A nanobody against a bacterial DUF7768 domain-containing protein

The target is a bacterial DUF7768 domain-containing protein: MSERKKVFICSPFRGDMEGNARKAAGYCRTAWEKGVLPIAPHLLFPQFLNEGIEAERQAGLAMGLELLLCCDGVWVFGEATEGMASEIAFAVEHGIEVRFMEPESMEGGGADGDGAGADASDGE

The starting binder is a nanobody: QVQLVESGGALVQPGGSLRLSCAASGFSFRYILLRWYRQAPGKEREWVAGIIVVVNYKSYEDSVKGRFTISRDDARNTVYLQMNSLKPEDTAVYYCAAQNISSNSPLGGSEYWGQGTQVTVSS

Structure prediction before any mutation:
């Protein structure tokens, strides 16, 4: 049985939670397109845990680290927050590969330039 | 060429302060894990503090928490260890060690060490 590599998606959540969740979903889409299984606790746990309740926030953080230990690597998107720094440090301490993703891996388009640029013709 | 150079070690009285420097050249400084270690005579080398530069993540051994603070100066590729409220048991040779944490680094994951700087806390 062949399994995809599991990749922990490390990206901002707190602050603009709705906007950050949309970005995180996009990062997961990018990861899936690259052939990995994205693991995004910050998209999953808020479905049933309340970030405003400290005990539930701490449970989510702890469970996120448990999932990280099951992953083959961590992909970091966006600017690091305090929570992201803790996840990165945990991965380093456990020998889990960390990759810092460039902003261009998040761009959806560039397709409309191909047709025009390919015809450097003398004709009109 | 990769190089780590510690400086700032000195003789100080108990309760005093010192700032150690670790100048890191030849690294991609942003993506290093830099750790301070110390070794007292007749004892094994022990971890003291560390920083993951890109995320400014700092960690400390329990006996130095609240007394030691790690900081960095990116323009000089240098990490500092500020040591306050020094005690005789802090007497040791202090070493910095660094390794790259990015999987795409040309340096790989090798750990590099400085030569050490002596700190002596004595009245």
């Amino acid at each position: 049985m062949s399994e995809r590599k599991k990749v922990f998606i490390c990206s901002p959540f707190r602050g603009d939670m709705e906007g950050n969740a949309r970005k995180a979903a996009g990062y997961c889409r990018t990861a899936w397109e690259k052939g990995v299984l994205p693991i995004a606790p910050h998209l999953l746990f808020p479905q049933f845990l309340n970030e405003g309740i400290e005990a539930e926030r701490q449970a989510g953080l702890a469970m996120g680290l448990e999932l990280l230990l099951c992953c083959d690597g961590v992909w970091v998107f966006g600017e690091a927050t305090e929570g992201m720094a803790s996840e990165i440090a945990f991965a380093v301490e456990h020998g889990i590969e960390v990759r810092f993703m460039e902003p261009e891996s998040m761009e959806g388009g560039g397709a409309d330039g191909d047709g025009a640029g390919a015809d450097a013709s003398d004709g009109e | 060429q990769v190089q780590l150079v510690e400086s700032g070690g000195a003789l100080v009285q108990p309760g005093g302060s010192l700032r150690l420097s670790c100048a890191a050249s030849g690294f991609s400084f942003r993506y290093i894990l830099l750790r301070w270690y110390r070794q007292a005579p007749g004892k094994e080398r022990e971890w003291v503090a560390g920083i993951i530069v890109v995320v400014n993540y700092k960690s400390y051994e329990d006996s130095v928490k609240g007394r030691f603070t790690i900081s960095r100066d990116d323009a000089r590729n240098t990490v500092y260890l500020q040591m306050n409220s020094l005690k005789p048991e802090d007497t040791a040779v202090y070493y910095c060690a660094a390794q790259n944490i990015s999987s795409n680094s040309p340096l790989g994951g090798s750990e590099y060490w400085g030569q050490g700087t002596q700190v002596t806390v004595s009245s």

The site combines a target helix bearing Ala85, Ile88, Ala89 and Val92 with a strand running from Val98 to Phe100 and nearby loops. From the binder's CDR2 loop, Ile52, Val55 and Tyr57 rest against the helix, while Val54 joins Tyr31 of CDR1 at target Phe100. In CDR3, Ile101 spans helix and strand, and Ser103 hydrogen-bonds to the strand's backbone. Numbering is sequential along each chain, without an antibody scheme.

Nothing here is measured in a laboratory: structures and outcomes alike are computed predictions. Each round mutates the best design so far, called the parent, and compares the variant with it.

The first round makes I101Y, replacing an isoleucine that lies against target Val92 and Phe100. With I101Y in place, the binder is predicted to underperform the parent. The variant cannot be placed reliably on the target, so its contacts are unknown, but tyrosine is probably too large for the space between helix and strand.

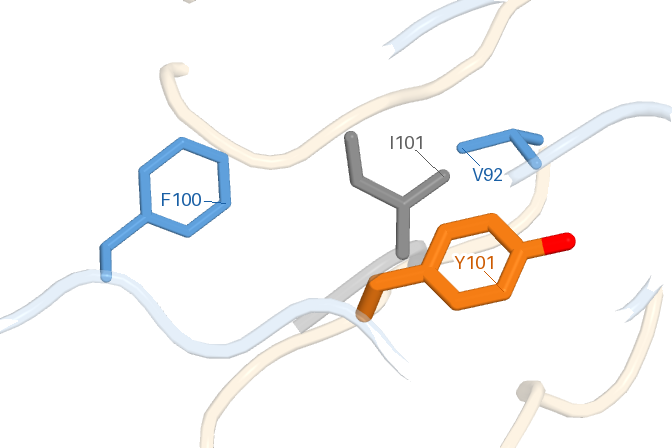
I101Y laid onto the parent's pose beside target Val92 and Phe100, with the old side chain gray, the new one orange and the target's residues blue. These views use one predicted model apiece and draw its polar contacts as dashes; a bond that most other predictions lack is treated as absent in the text.

Round two pairs V54L with Y57W. In the parent, Val54 touches target Phe100 and Tyr57 covers target Ala89. The variant's predicted affinity is lower than the parent's, and no dependable binding geometry emerges. Both mutations add bulk, and either could crowd the CDR2 loop.

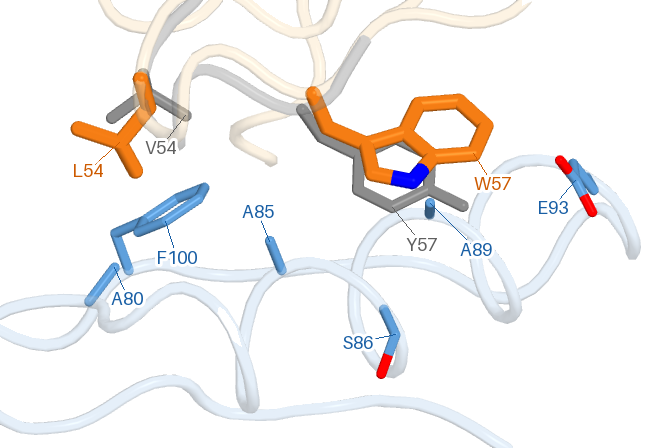
V54L and Y57W with target Ala80, Ala85, Ala89 and Phe100.

Round three makes N104Y at a CDR3 asparagine that only grazes target Arg99. Under N104Y, predicted affinity goes down. The modelled complex becomes uncertain, which the loss of so light a contact does little to explain. The ring may disturb the shape of the loop.

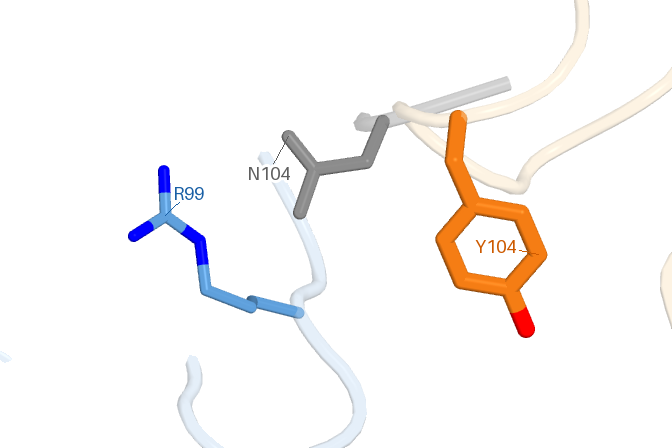
N104Y laid onto the parent's pose beside target Arg99.

Round four combines I52D and Y57N. Both original side chains meet target Ala89, and the isoleucine also reaches target Val92. With these mutations, the binder is expected to fall short of the parent. Its position on the target is unresolved. Burying a carboxylate against a nonpolar helix face is a plausible cost, though the asparagine may contribute.

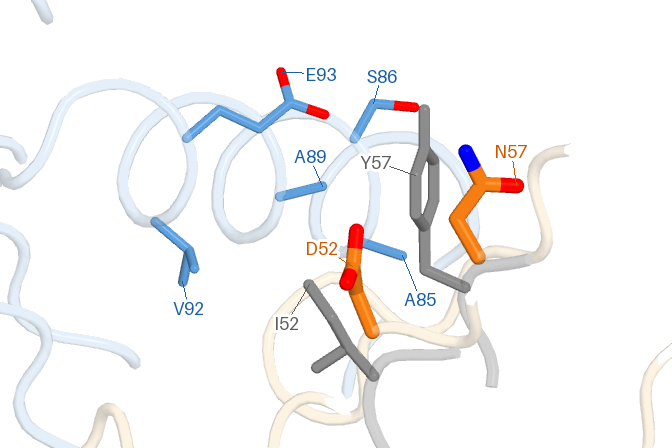
I52D and Y57N laid onto the parent's pose near target Ala89 and Val92.

Round five makes Y31H, changing the ring that leans on target Phe100. The variant's computed affinity is close to that of the parent, which is retained. The binder shifts, but His31 still meets the same phenylalanine, suggesting that a smaller ring can serve and the tyrosine hydroxyl is dispensable.

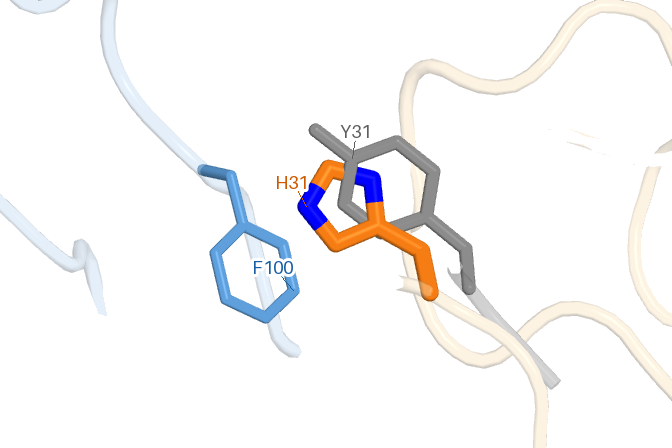
Y31H beside target Phe100.

In round six, Y31L puts an aliphatic side chain in place of the same tyrosine next to target Phe100. Under Y31L, modelled affinity drops, and no trustworthy arrangement is found. Since histidine is tolerated, a flat ring may matter more here than hydrophobicity alone.

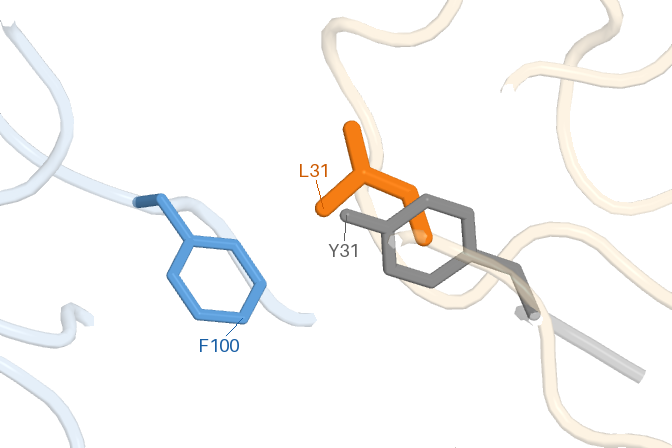
Y31L beside target Phe100.

Round seven makes V55W at a valine nestled against target Ala80 and Ala85. With V55W in place, the binder is predicted to bind less well than the parent. It has no well-defined placement. Alanines let a partner approach close to the backbone, and at that distance there is probably no room for an indole.

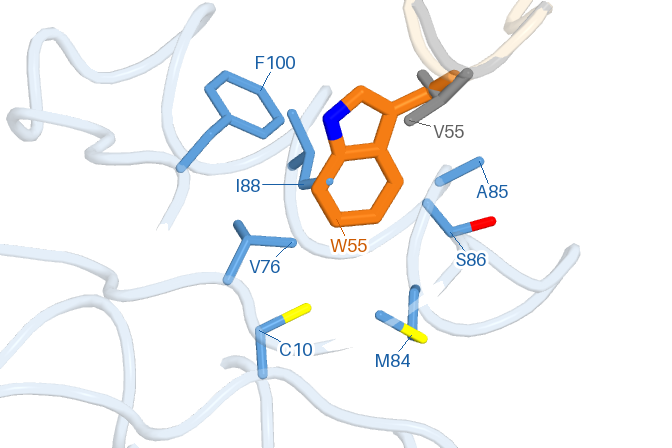
V55W laid onto the parent's pose among target Val76, Met84, Ala85, Ile88 and Phe100.

Round eight, Y31G, removes the CDR1 side chain that contacts target Phe100. The variant's predicted affinity is below the parent's, and its contacts cannot be assigned with confidence. Glycine offers no ring and makes a loop more flexible, and either could account for the loss.

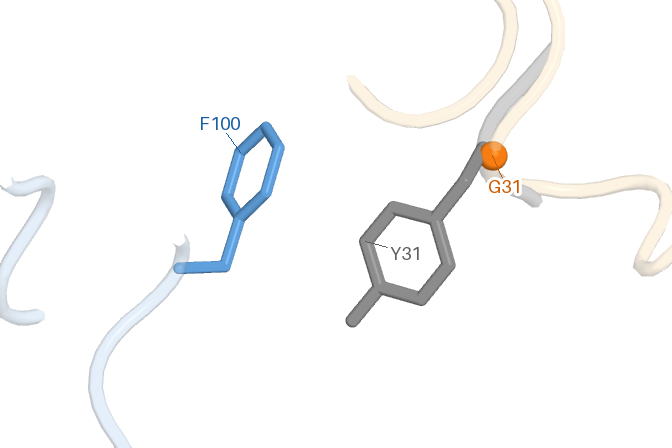
Y31G laid onto the parent's pose beside target Phe100.

Round nine joins Y31F, at the contact with target Phe100, to V55Y, at the contact with target Ala80 and Ala85. Under this pair, computed affinity falls, and the complex is poorly determined. Phenylalanine preserves a ring, so suspicion rests on the bulk of binder Tyr55, in keeping with V55W, although neither mutation is tested alone.

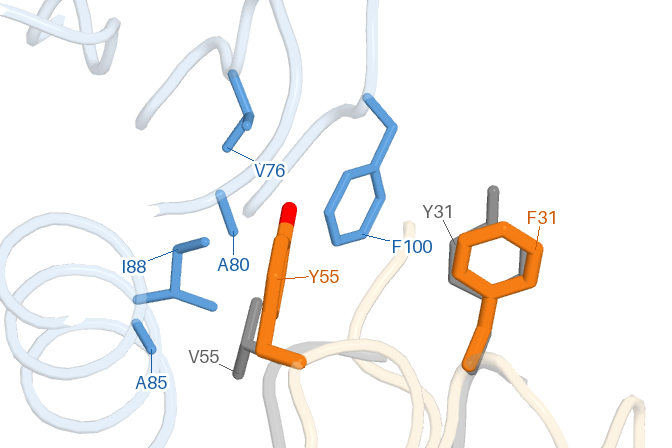
Y31F and V55Y with target Ala80, Ala85, Ile88 and Phe100.

Round ten makes V54L and S103E. Binder Val54 touches target Phe100, while Ser103 lies against target Glu97 and hydrogen-bonds to it and to the backbone of target Val98. With both mutations, the binder is predicted to underperform the parent, and no credible pose results. The new glutamate may be repelled by target Glu97, but V54L also figures in round two and could share the blame.

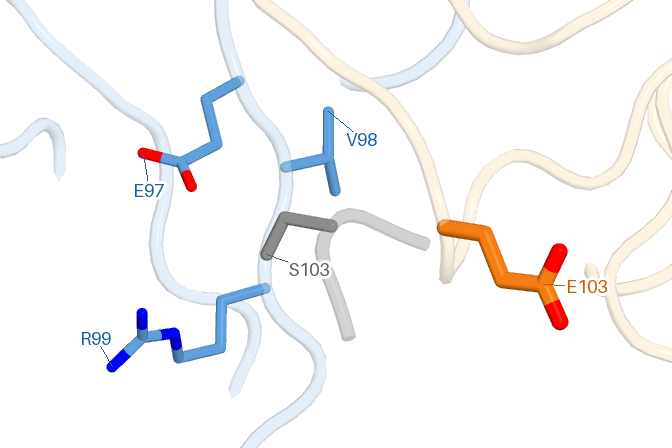
S103E laid onto the parent's pose along target Glu97, Val98 and Arg99.

Round eleven makes S102D at a CDR3 serine that just brushes target Val98 and Phe100. The variant's affinity is predicted to be far higher than the parent's. Binder Asp102 presses against target Phe100 and hydrogen-bonds to its backbone. The pose shifts, and binder Asn104 gains a hydrogen bond to target Arg99. A carboxylate reaches farther than a serine hydroxyl and is a good acceptor for a backbone amide, so it probably anchors CDR3 along the strand. This variant becomes the parent.

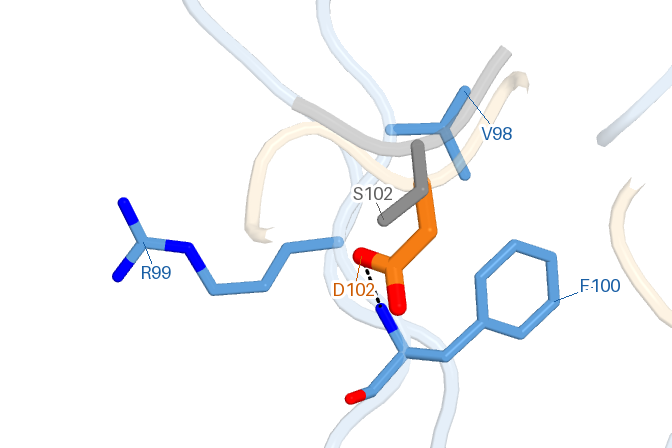
S102D with target Val98, Arg99 and Phe100.

Round twelve combines I101V and G108Y. Binder Ile101 contacts target Val92 and Phe100, whereas Gly108 has no lasting partner. Under these mutations, predicted affinity goes up. Val101 keeps the isoleucine's contacts, and Tyr108 settles against target Glu97. The added surface is a likely source of the gain, but the smaller valine may also fit better, and the round cannot separate them. Both are carried forward.

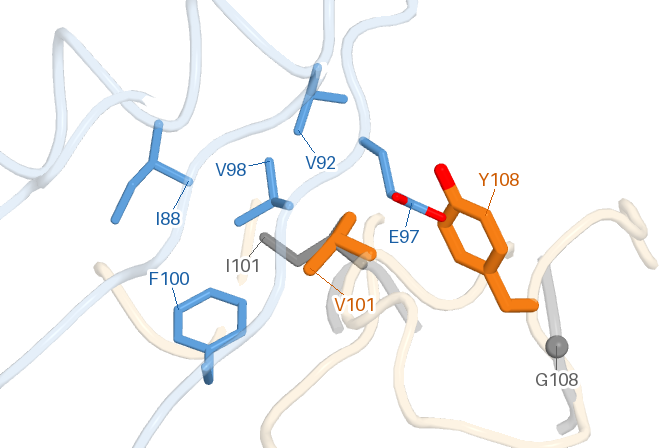
I101V and G108Y with target Val92, Glu97 and Phe100.

Round thirteen makes S103G. In this parent, the serine touches target Glu97 and bonds to the backbone of target Val98 through both its hydroxyl and its own backbone. With S103G in place, the binder is predicted to outbind the parent. Only the bond between backbones remains, so the contacts alone do not explain the gain. Glycine may let the loop meet the strand with less strain. The mutation is kept.

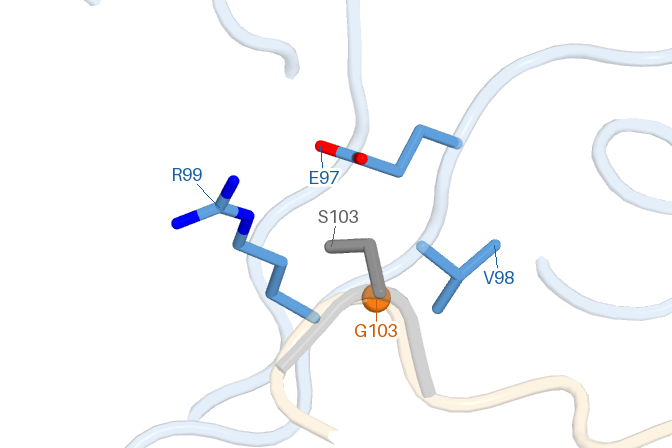
S103G along target Glu97, Val98 and Arg99.

Round fourteen, G103Y, replaces that glycine, whose backbone pairs with target Val98. The variant's computed affinity is lower than the parent's. Tyr103 preserves the backbone bond and adds packing against target Glu97 and Arg99, but the binder moves and its Tyr108 loses contact with Glu97. The new ring seems to win its contacts at the expense of a better arrangement, and glycine stays.

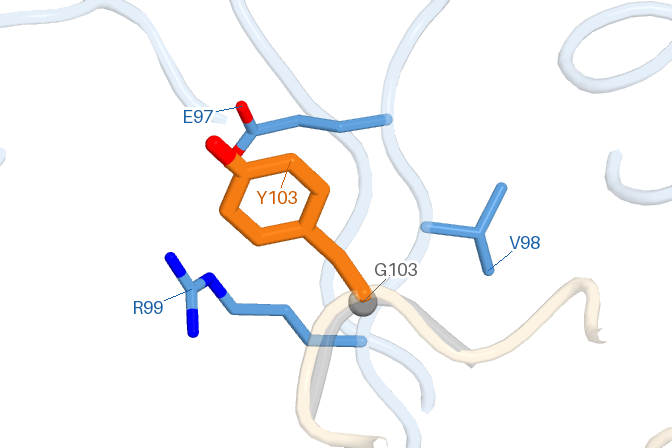
G103Y along target Glu97, Val98 and Arg99.

Round fifteen makes Y57K at the tyrosine covering target Ala89. Under Y57K, predicted affinity holds steady. Lys57 still lies on that alanine, and a shift in pose brings binder Val55 against target Ile88. The methylene groups of lysine can apparently stand in for the ring. With no clear advantage, the parent is unchanged.

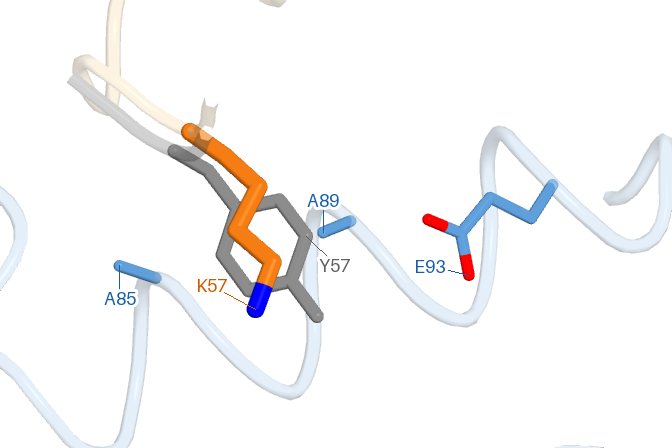
Y57K with target Ala85, Ala89 and Glu93.

Round sixteen pairs I52V with D102K. Binder Ile52 rests on target Ala89 and Val92, and Asp102 both touches target Phe100 and bonds to its backbone. With these mutations, the binder is predicted to fall far below the parent. It adopts a different pose, in which its Lys102 forms a salt bridge with target Glu102 and its Val52 retains only target Val92. Lysine's ammonium group cannot accept a hydrogen bond from the backbone, and that lost anchor is probably the main cost, although the shorter valine may add to it. A new salt bridge need not mean a better interface.

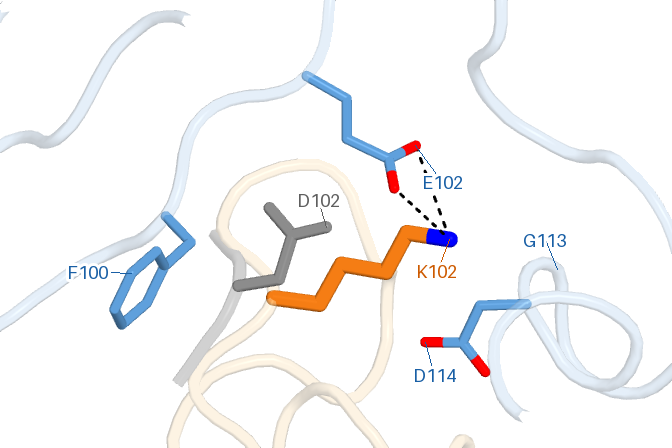
D102K, with the parent laid onto the new pose, near target Phe100, Glu102, Gly113 and Asp114.

Round seventeen makes I52M and Y57F, where the isoleucine meets target Ala89 and Val92 and the tyrosine shares Ala89. The variant's predicted affinity is lower than the parent's. In a shifted pose both positions keep their partners, and Met52 also reaches target Ile88, so the contacts offer no clear reason. The cost of ordering a flexible methionine is one possibility, but an effect of Y57F cannot be excluded.

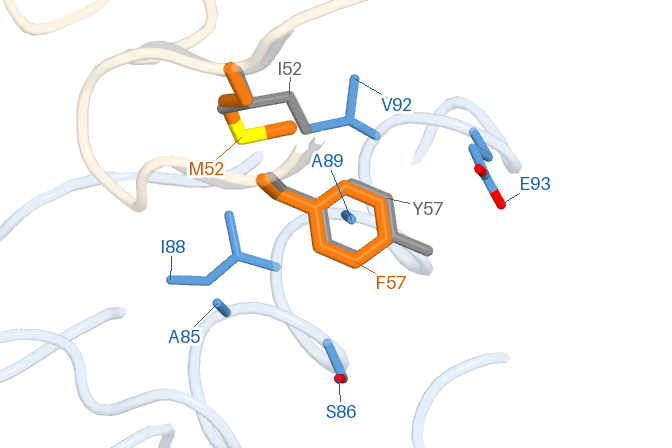
I52M and Y57F with target Ile88, Ala89 and Val92.

The best design of the series is that of round thirteen, carrying I101V, S102D, S103G and G108Y: QVQLVESGGALVQPGGSLRLSCAASGFSFRYILLRWYRQAPGKEREWVAGIIVVVNYKSYEDSVKGRFTISRDDARNTVYLQMNSLKPEDTAVYYCAAQNVDGNSPLYGSEYWGQGTQVTVSS

Its predicted binding is far better than that of the starting nanobody, and its interface is modelled with confidence.

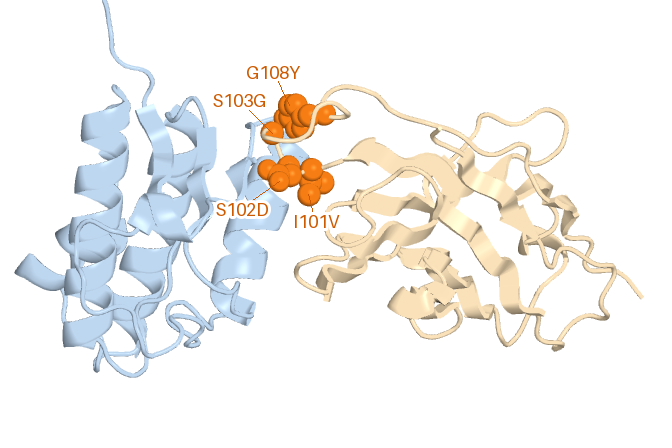
The whole final complex, with the target pale blue, the binder pale orange and the side chains that differ from the start as orange spheres.

The predictions favor a binder whose CDR3 engages the backbone of the target's strand. Aspartate at binder position 102 gives the largest gain and bonds to the backbone of target Phe100. Glycine at 103 pairs with target Val98 and fares better than serine or tyrosine. Asparagine at 104 lies against target Arg99 and, in the final complex, also bonds to the Phe100 backbone. Valine at 101, on target Val92, and tyrosine at 108, on target Glu97, are supported as a pair.

Around this core, the predictions favor compact nonpolar side chains: binder Ile52 on target Ala89 and Val92, Val54 on target Phe100, and Val55 on target Ala80 and Ala85. Binder position 31 appears to want a ring, with tyrosine or histidine serving, while 57 accepts tyrosine or lysine. Binder Arg30 forms a salt bridge with target Glu79, though its value is untested. The predictions argue against large rings at binder positions 55, 101, 103 and 104, and against leucine or glycine at 31. Less certainly, because the evidence comes from paired mutations, they also disfavor leucine at 54, acids at 52 and 103, and lysine at 102.